# Nanobody replacements at the interface with eL22

The target is eukaryotic large ribosomal subunit protein eL22.

Target sequence: MRDVQRTERRQQVEERKMQPKTGKKKKPALKFTVDCTHPVEDGIMDSCNFEQFLQERIKVNGKAGNLGGAVTIERNKSKITVTSEVPFSKRYLKYLTKKYLKKNNLRDWLRVVANSKESYELRYFQINQDEEEEEDED

Starting nanobody, numbered sequentially rather than by an antibody scheme: QLQLVESGGGLVQAGGSLRLSCTASGSVLLQGWFRQGPGKEREFVAVITMKTGPTYYVDSVKGRFTISRDNAKNTLYLQMNSLKSEDTAVYYCAALSNDRYRYDYWGKGTRVTVSS

Here is the predicted structure of the unmutated complex.
């Protein structure tokens, strides 16, 4: 009981709204998705291969290749979802996706386009309003 | 080694039409057209996929340009209608090879000049 401002009864009551026994961290997990349906159905991209690339390249505490339960990657058909218990930005996922496209010689054909606050879609290259979001990536 | 040979470029008046051709020497997964206008970066124009057959276009050419293939001749086409001066560019045929490494291959380009 080391919380500085706790009244133990009020903290205990509010904690019962949650199921805190599922882990030591209570922060909501960050969840981002890349929809690869178009290039996968067209036979130019393998979503399993992309999932494996992300597992190998995502850095946790400055180290790649060991997600250690802090980041979980799931594949449902051609949709890749990254769930993170540690700081992880949507822009970082876009960066890694662009790296994958470049490695696989797809960067001339495909763009990573935001289609919601929590998701990207791989589209064949188009010039439209989505280019402003690429300028926000550093 | 995959080779791509473009033809069909030339000088045309605004509102006119041209048909570009690109013959490939081998198997491809994806073919398309790109263009580079004077003083501009190369831009995507259109793509056709070999497995499913969908076509995709940059917004500025939708409704005016049509990409198609003759599989018997292994030849890609771009029918360009209602041409505008901003369509003036060198047009490149490009392909993603149908091999293990998915290499990009590029033609030498064909010049299209649209005069007013």

All structures and binding effects here are computational predictions, with no experimental measurement behind them.

## Around target W109 and N105

Problem: Is binding to the target preserved in the G32P/A94Y mutant?

Solution: No, predicted binding is greatly reduced. In the starting design, binder A94 rests against target W109, which binder G32 only grazes. The mutant cannot be placed reliably. Tyrosine may crowd the site or proline may distort the backbone. The starting design remains the parent, the best design so far, on which each new mutant is built.

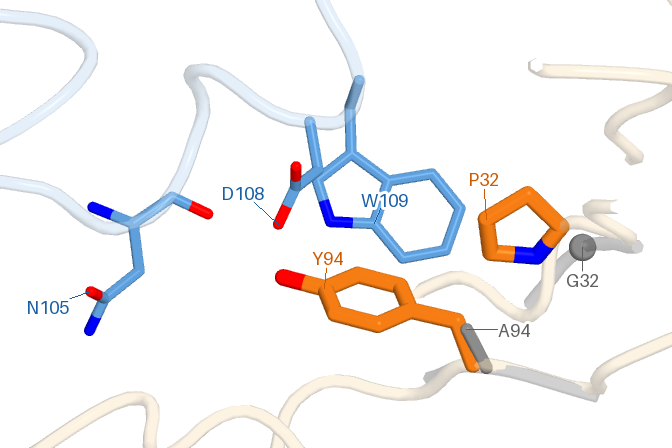
G32P/A94Y is laid onto the parent's pose near target N105, D108 and W109, with old side chains gray, new ones orange and target residues blue. Here and below, any dashes link polar atoms that lie close in one sampled model; the text goes by what most predictions agree on, which may be fewer bonds.

Problem: Would L96F disrupt binding to the target?

Solution: No, it is predicted to enhance binding. Leucine touches only target I44, whereas phenylalanine also reaches target N105 and L106. The broader ring probably helps by bridging two loops, even though binder D104 loses its hydrogen bond to target W109. L96F is carried forward.

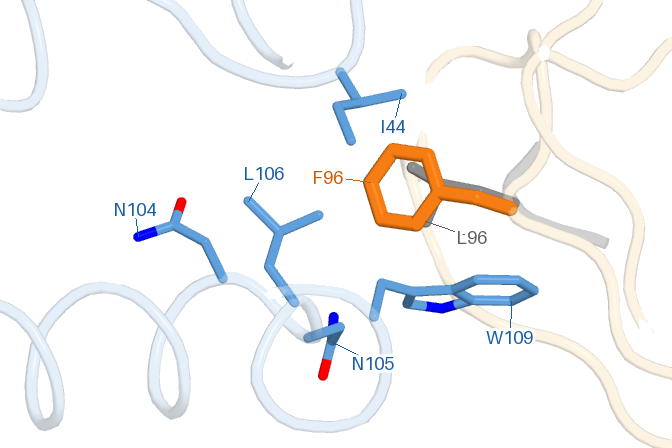
L96F is shown with target I44, N105, L106 and W109.

Problem: Does D104Y leave the nanobody binding better or worse than the parent?

Solution: Worse, by prediction. Binder D104 sits near the like charge of target D108. Tyrosine instead hydrogen-bonds to D108 and leans on target N105 and W109, but binder W106 loses contact with D108. The ring's bulk may outweigh the relief of repulsion.

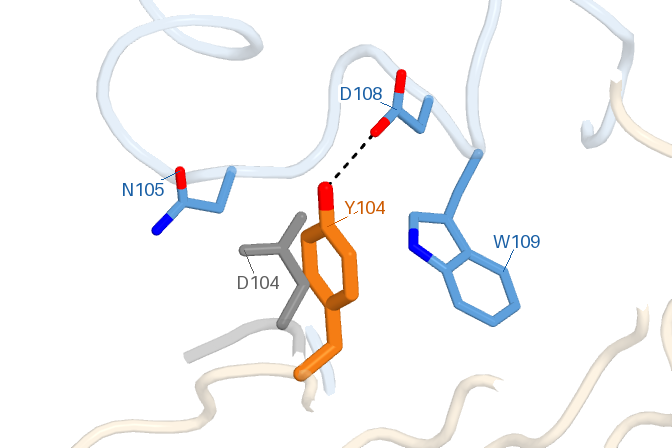
D104Y is shown with target N105, D108 and W109.

Problem: Say we engineer R102L/D104N into the binder. Gain, loss, or no real change?

Solution: A predicted gain. Binder position 102 trades a hydrogen bond to the target G43 backbone for one from its own backbone to target N105. At binder 104, asparagine removes the negative charge beside target D108 and hydrogen-bonds to target W109 and the N105 backbone. A neutral amide of aspartate's size plausibly suits this spot, though neither replacement is tested alone. Both are kept.

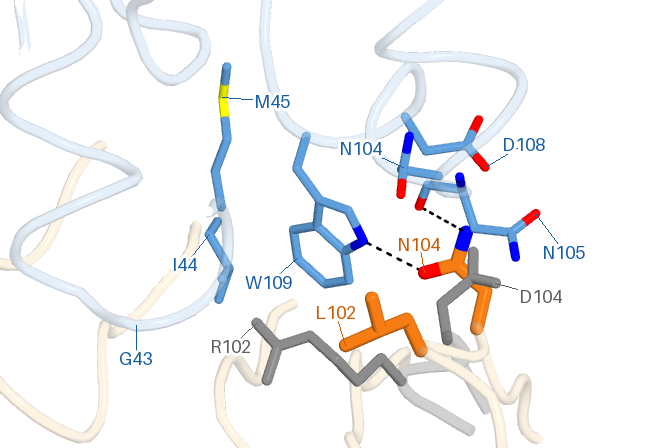
R102L/D104N is shown with target G43, N105, D108 and W109.

Problem: How does L102S affect recognition of the target?

Solution: Recognition is predicted to improve. Serine keeps the backbone hydrogen bond to target N105 and adds contact with target N104, a helix residue. A small polar side chain may fit beside these asparagines better than leucine does. The parent now carries L96F/R102S/D104N.

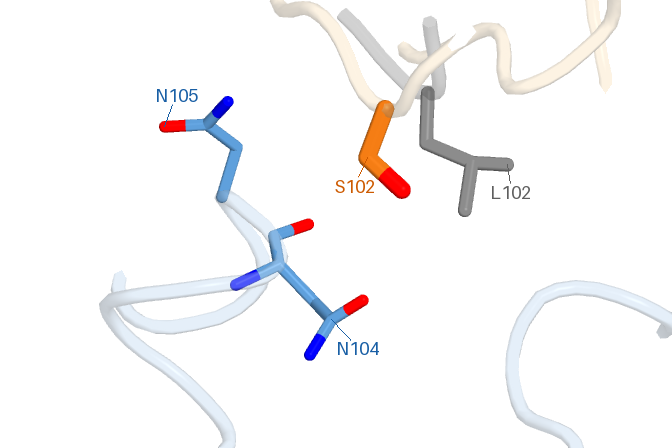
L102S is shown with target N104 and N105.

Problem: Is binding preserved in the F96M mutant?

Solution: No, modelled binding is reduced. Methionine retains contact with target I44 and L106 but loses N105 and W109, both of which phenylalanine reaches in this parent. A flexible chain seems to cover this patch less well than a flat ring, and F96 stays.

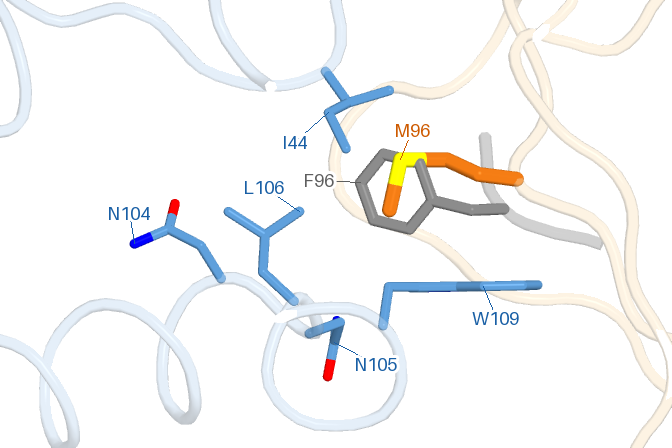
F96M is shown with target I44, N105, L106 and W109.

## Around target D42 and Y124

Problem: Would T49H disrupt binding?

Solution: Yes, severe disruption is predicted. Binder T49 nestles against target D42, on a helix, and Y124, on a strand. Histidine keeps D42 and hydrogen-bonds to its backbone but gives up Y124. Binder V47 also loses target Y124, and binder K51 loses target D42, suggesting that the ring pushes its neighbours away.

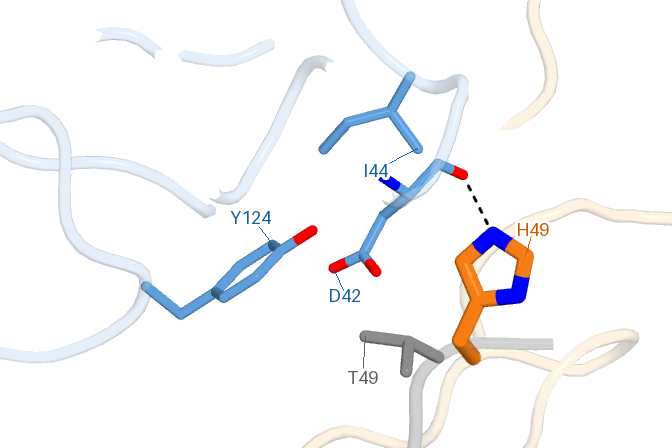
T49H is shown with target D42, I44 and Y124.

Problem: Does Y56G bind better or worse than the parent?

Solution: Far worse, in the prediction. Binder Y56 lies against target Y124, while glycine merely brushes target F125. The backbone hydrogen bond between binder D59 and target Q126 also disappears. Losing the aromatic contact is a likely cause.

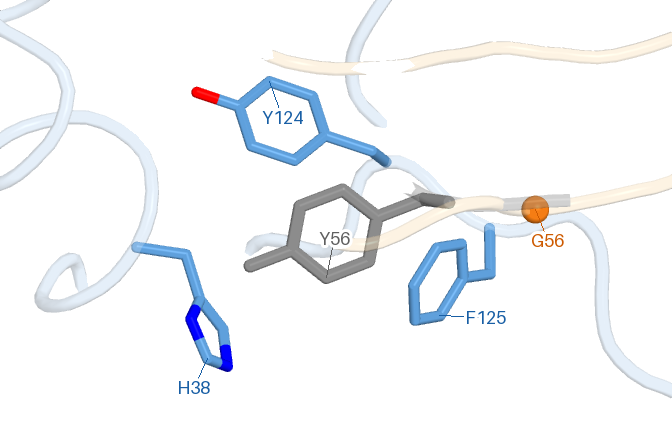
Y56G is shown with target H38, Y124 and F125.

Problem: Say we introduce Y56R/Y103M. Gain, loss, or no real change?

Solution: A large predicted loss. Arginine contacts target Q126 instead of Y124, while binder position 103 hardly meets target N105 before or after. Binder F34 parts from target D108, and binder D59 loses its bond to target Q126. The contacts point toward position 56, but Y103M may contribute.

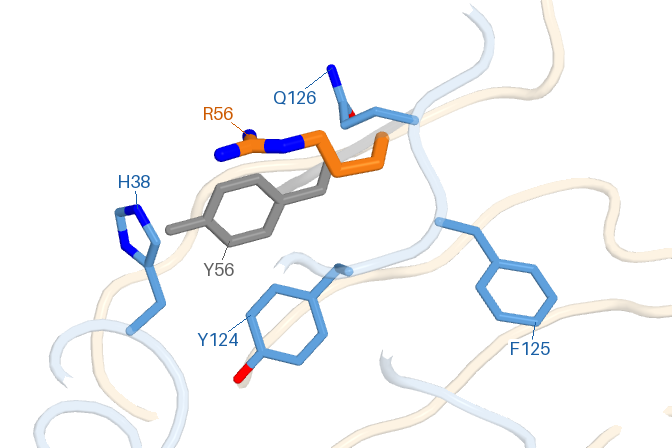
Y56R is shown with target Y124, F125 and Q126.

## Target W109 and its flanks

Problem: How does F96M/S102R affect recognition?

Solution: Recognition is expected to suffer. Methionine keeps only target N105 from phenylalanine's partners. Arginine gives up serine's contact with target N104 but hydrogen-bonds to the backbones of target G43 and I44. Binder L30 also leaves target Y124. F96M alone is already unfavorable, and the added bonds do not appear to rescue it.

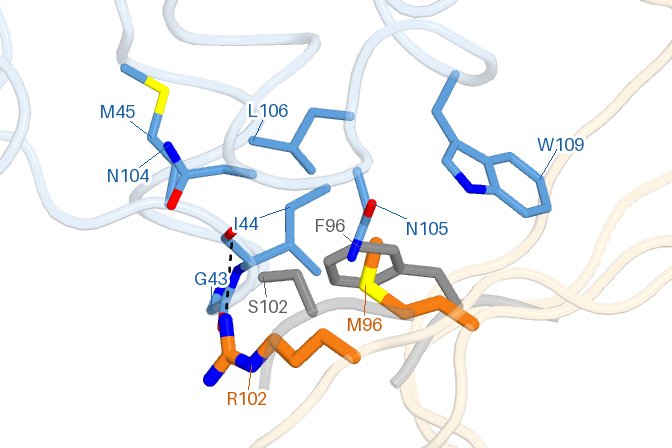
F96M/S102R is shown with target G43, I44, N104 and N105.

Problem: Is binding preserved in the V47F mutant?

Solution: No, computed binding falls sharply. Both side chains touch target W109 and Y124, but the surroundings shift. Despite some new contacts, binder F34 loses target D108, and binder D59 and S102 lose their backbone hydrogen bonds. Phenylalanine is probably too large for the space valine fills.

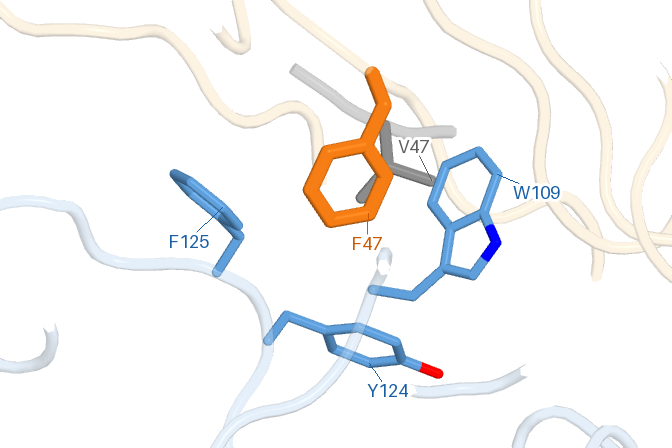
V47F is shown with target W109, Y124 and F125.

Problem: Would N104H in the binder disrupt binding?

Solution: Yes, binding is predicted to weaken. Histidine keeps the hydrogen bond to target W109, adds one to target D108 and presses against both, but loses asparagine's bond to the target N105 backbone. That bond, or the amide's compactness, may matter more than added contact.

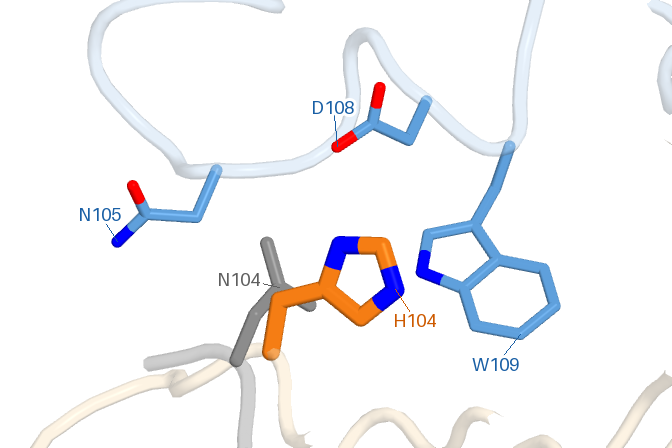
Binder N104H is shown with target N105, D108 and W109.

## From target H38 and I44 across to Y124

Problem: Does T49R/N98D bind better or worse than the parent?

Solution: Much worse, as modelled. Arginine keeps threonine's partners and adds a salt bridge to target D42 and a hydrogen bond to target H38. Binder position 98 loses its bond to the target G43 backbone and finds no lasting substitute. That loss or arginine's bulk could be responsible.

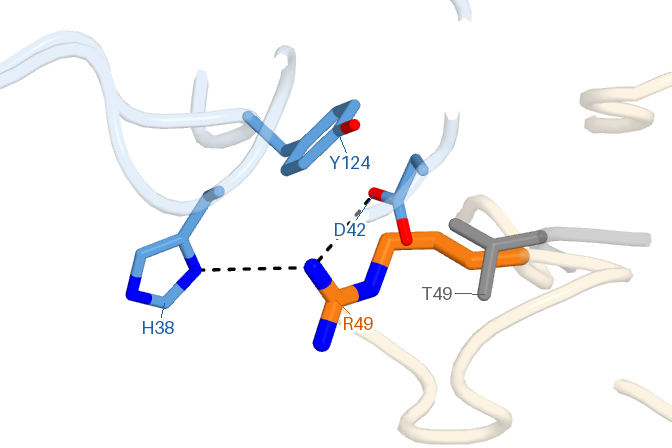
T49R is shown with target H38, D42 and Y124.

Problem: Say we make Y56F. Gain, loss, or no real change?

Solution: A predicted loss. The ring still meets target Y124, but binder D59 and S102 lose their backbone bonds to target Q126 and N105, respectively. The parent's hydroxyl has no evident hydrogen-bond partner on the target, so the contacts do not explain why it matters.

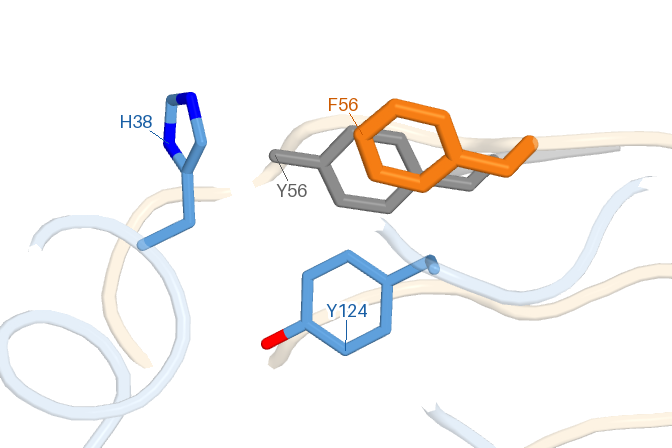
Y56F is shown with target H38 and Y124.

Problem: What does L30A/S102L do to recognition?

Solution: Predicted recognition suffers badly. Binder L30 spans target I44, W109 and Y124, whereas alanine reaches only W109. Binder V47 and T49 also lose some packing. Leucine at 102 adds contact with target I44 but reverses an earlier favorable replacement, so both changes may share the cost.

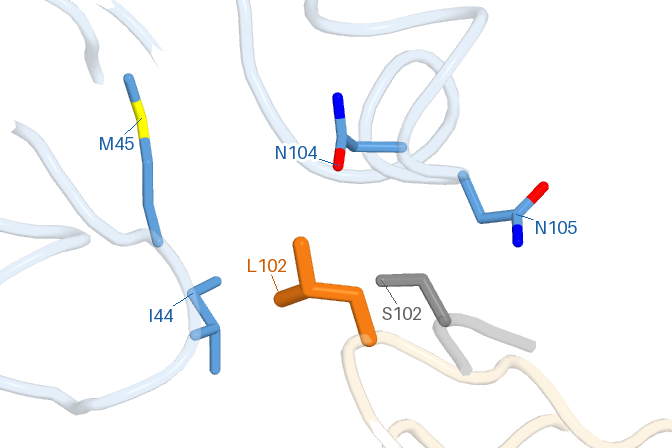
S102L is shown with target I44, N104 and N105.

Problem: Is binding preserved in the L30K mutant?

Solution: No, it is predicted to drop steeply, and no reliable binding arrangement emerges. Lysine would bring a charge to where leucine sits among target I44, W109 and Y124. Burying it in that hydrophobic patch is probably costly.

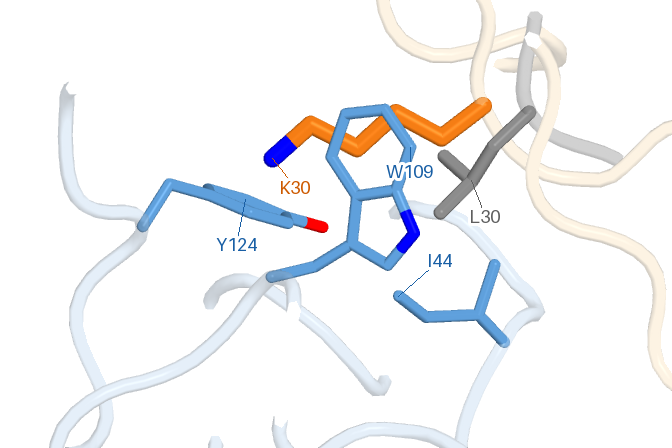
L30K is shown with target I44, W109 and Y124.

Problem: Would Y56S/A95W disrupt binding?

Solution: Yes, and heavily, according to the prediction. Serine only skims target Y124 and F125, and binder position 95 remains marginal to target W109 even as tryptophan. The lost ring at 56 echoes Y56G, although strain from A95W cannot be excluded.

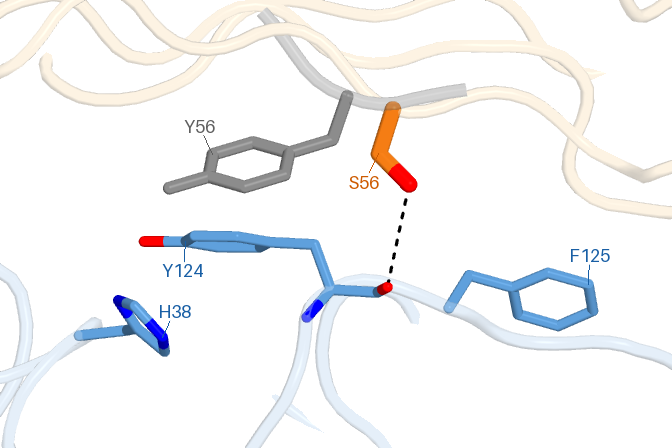
Y56S is shown with target H38, Y124 and F125.

Problem: Does T49K/T52R bind better or worse than the parent?

Solution: Far worse, as computed. Lysine keeps contact with target D42 and Y124 and forms a salt bridge with D42. Binder T52 touches target E41 and hydrogen-bonds to D42, but arginine holds neither. Short polar side chains seem to fit this acidic helix better than long positive ones, though the two effects cannot be separated.

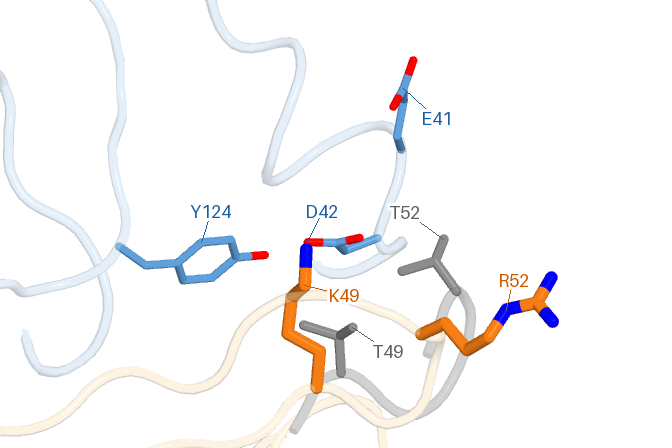
T49K/T52R is shown with target E41, D42 and Y124.

## The whole interface

The best design is L96F/R102S/D104N. It is predicted to bind far better than the starting design, with moderate confidence in its modelled interface.

Final sequence: QLQLVESGGGLVQAGGSLRLSCTASGSVLLQGWFRQGPGKEREFVAVITMKTGPTYYVDSVKGRFTISRDNAKNTLYLQMNSLKSEDTAVYYCAAFSNDRYSYNYWGKGTRVTVSS

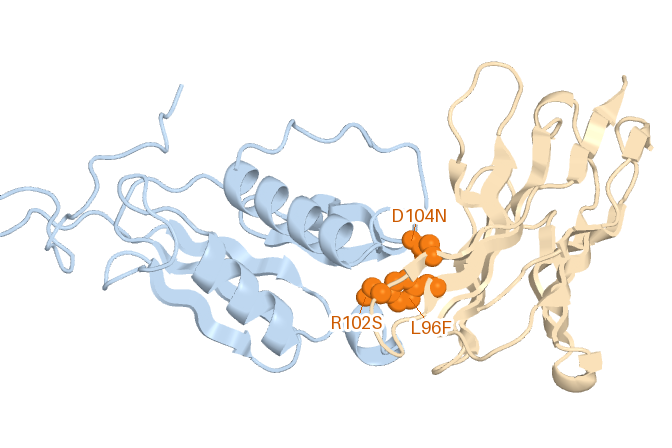
The final complex shows the target in pale blue and the binder in pale orange, with side chains that differ from the start as orange spheres.

The predictions favor a closely fitted hydrophobic surface over target I44, W109 and Y124. On the binder, that means leucine at 30, compact valine at 47, tyrosine at 56 and phenylalanine at 96, supported by F34 and a small A94.

Around this core, they favor short, neutral, polar binder residues: T49 and T52 against target D42, N98 at the target G43 backbone, and S102 and N104 along the loop containing target N105. Binder R42 supplies a salt bridge to target D108.

They disfavor a positive charge at binder 30, rings at 47, 49 or 104, and loss of the ring at 56 or 96. Mutants with long positive residues at 49 also fare poorly, though each carries a second replacement. Across this series, an added hydrogen bond or salt bridge often fails to improve predicted binding when existing contacts are lost with it.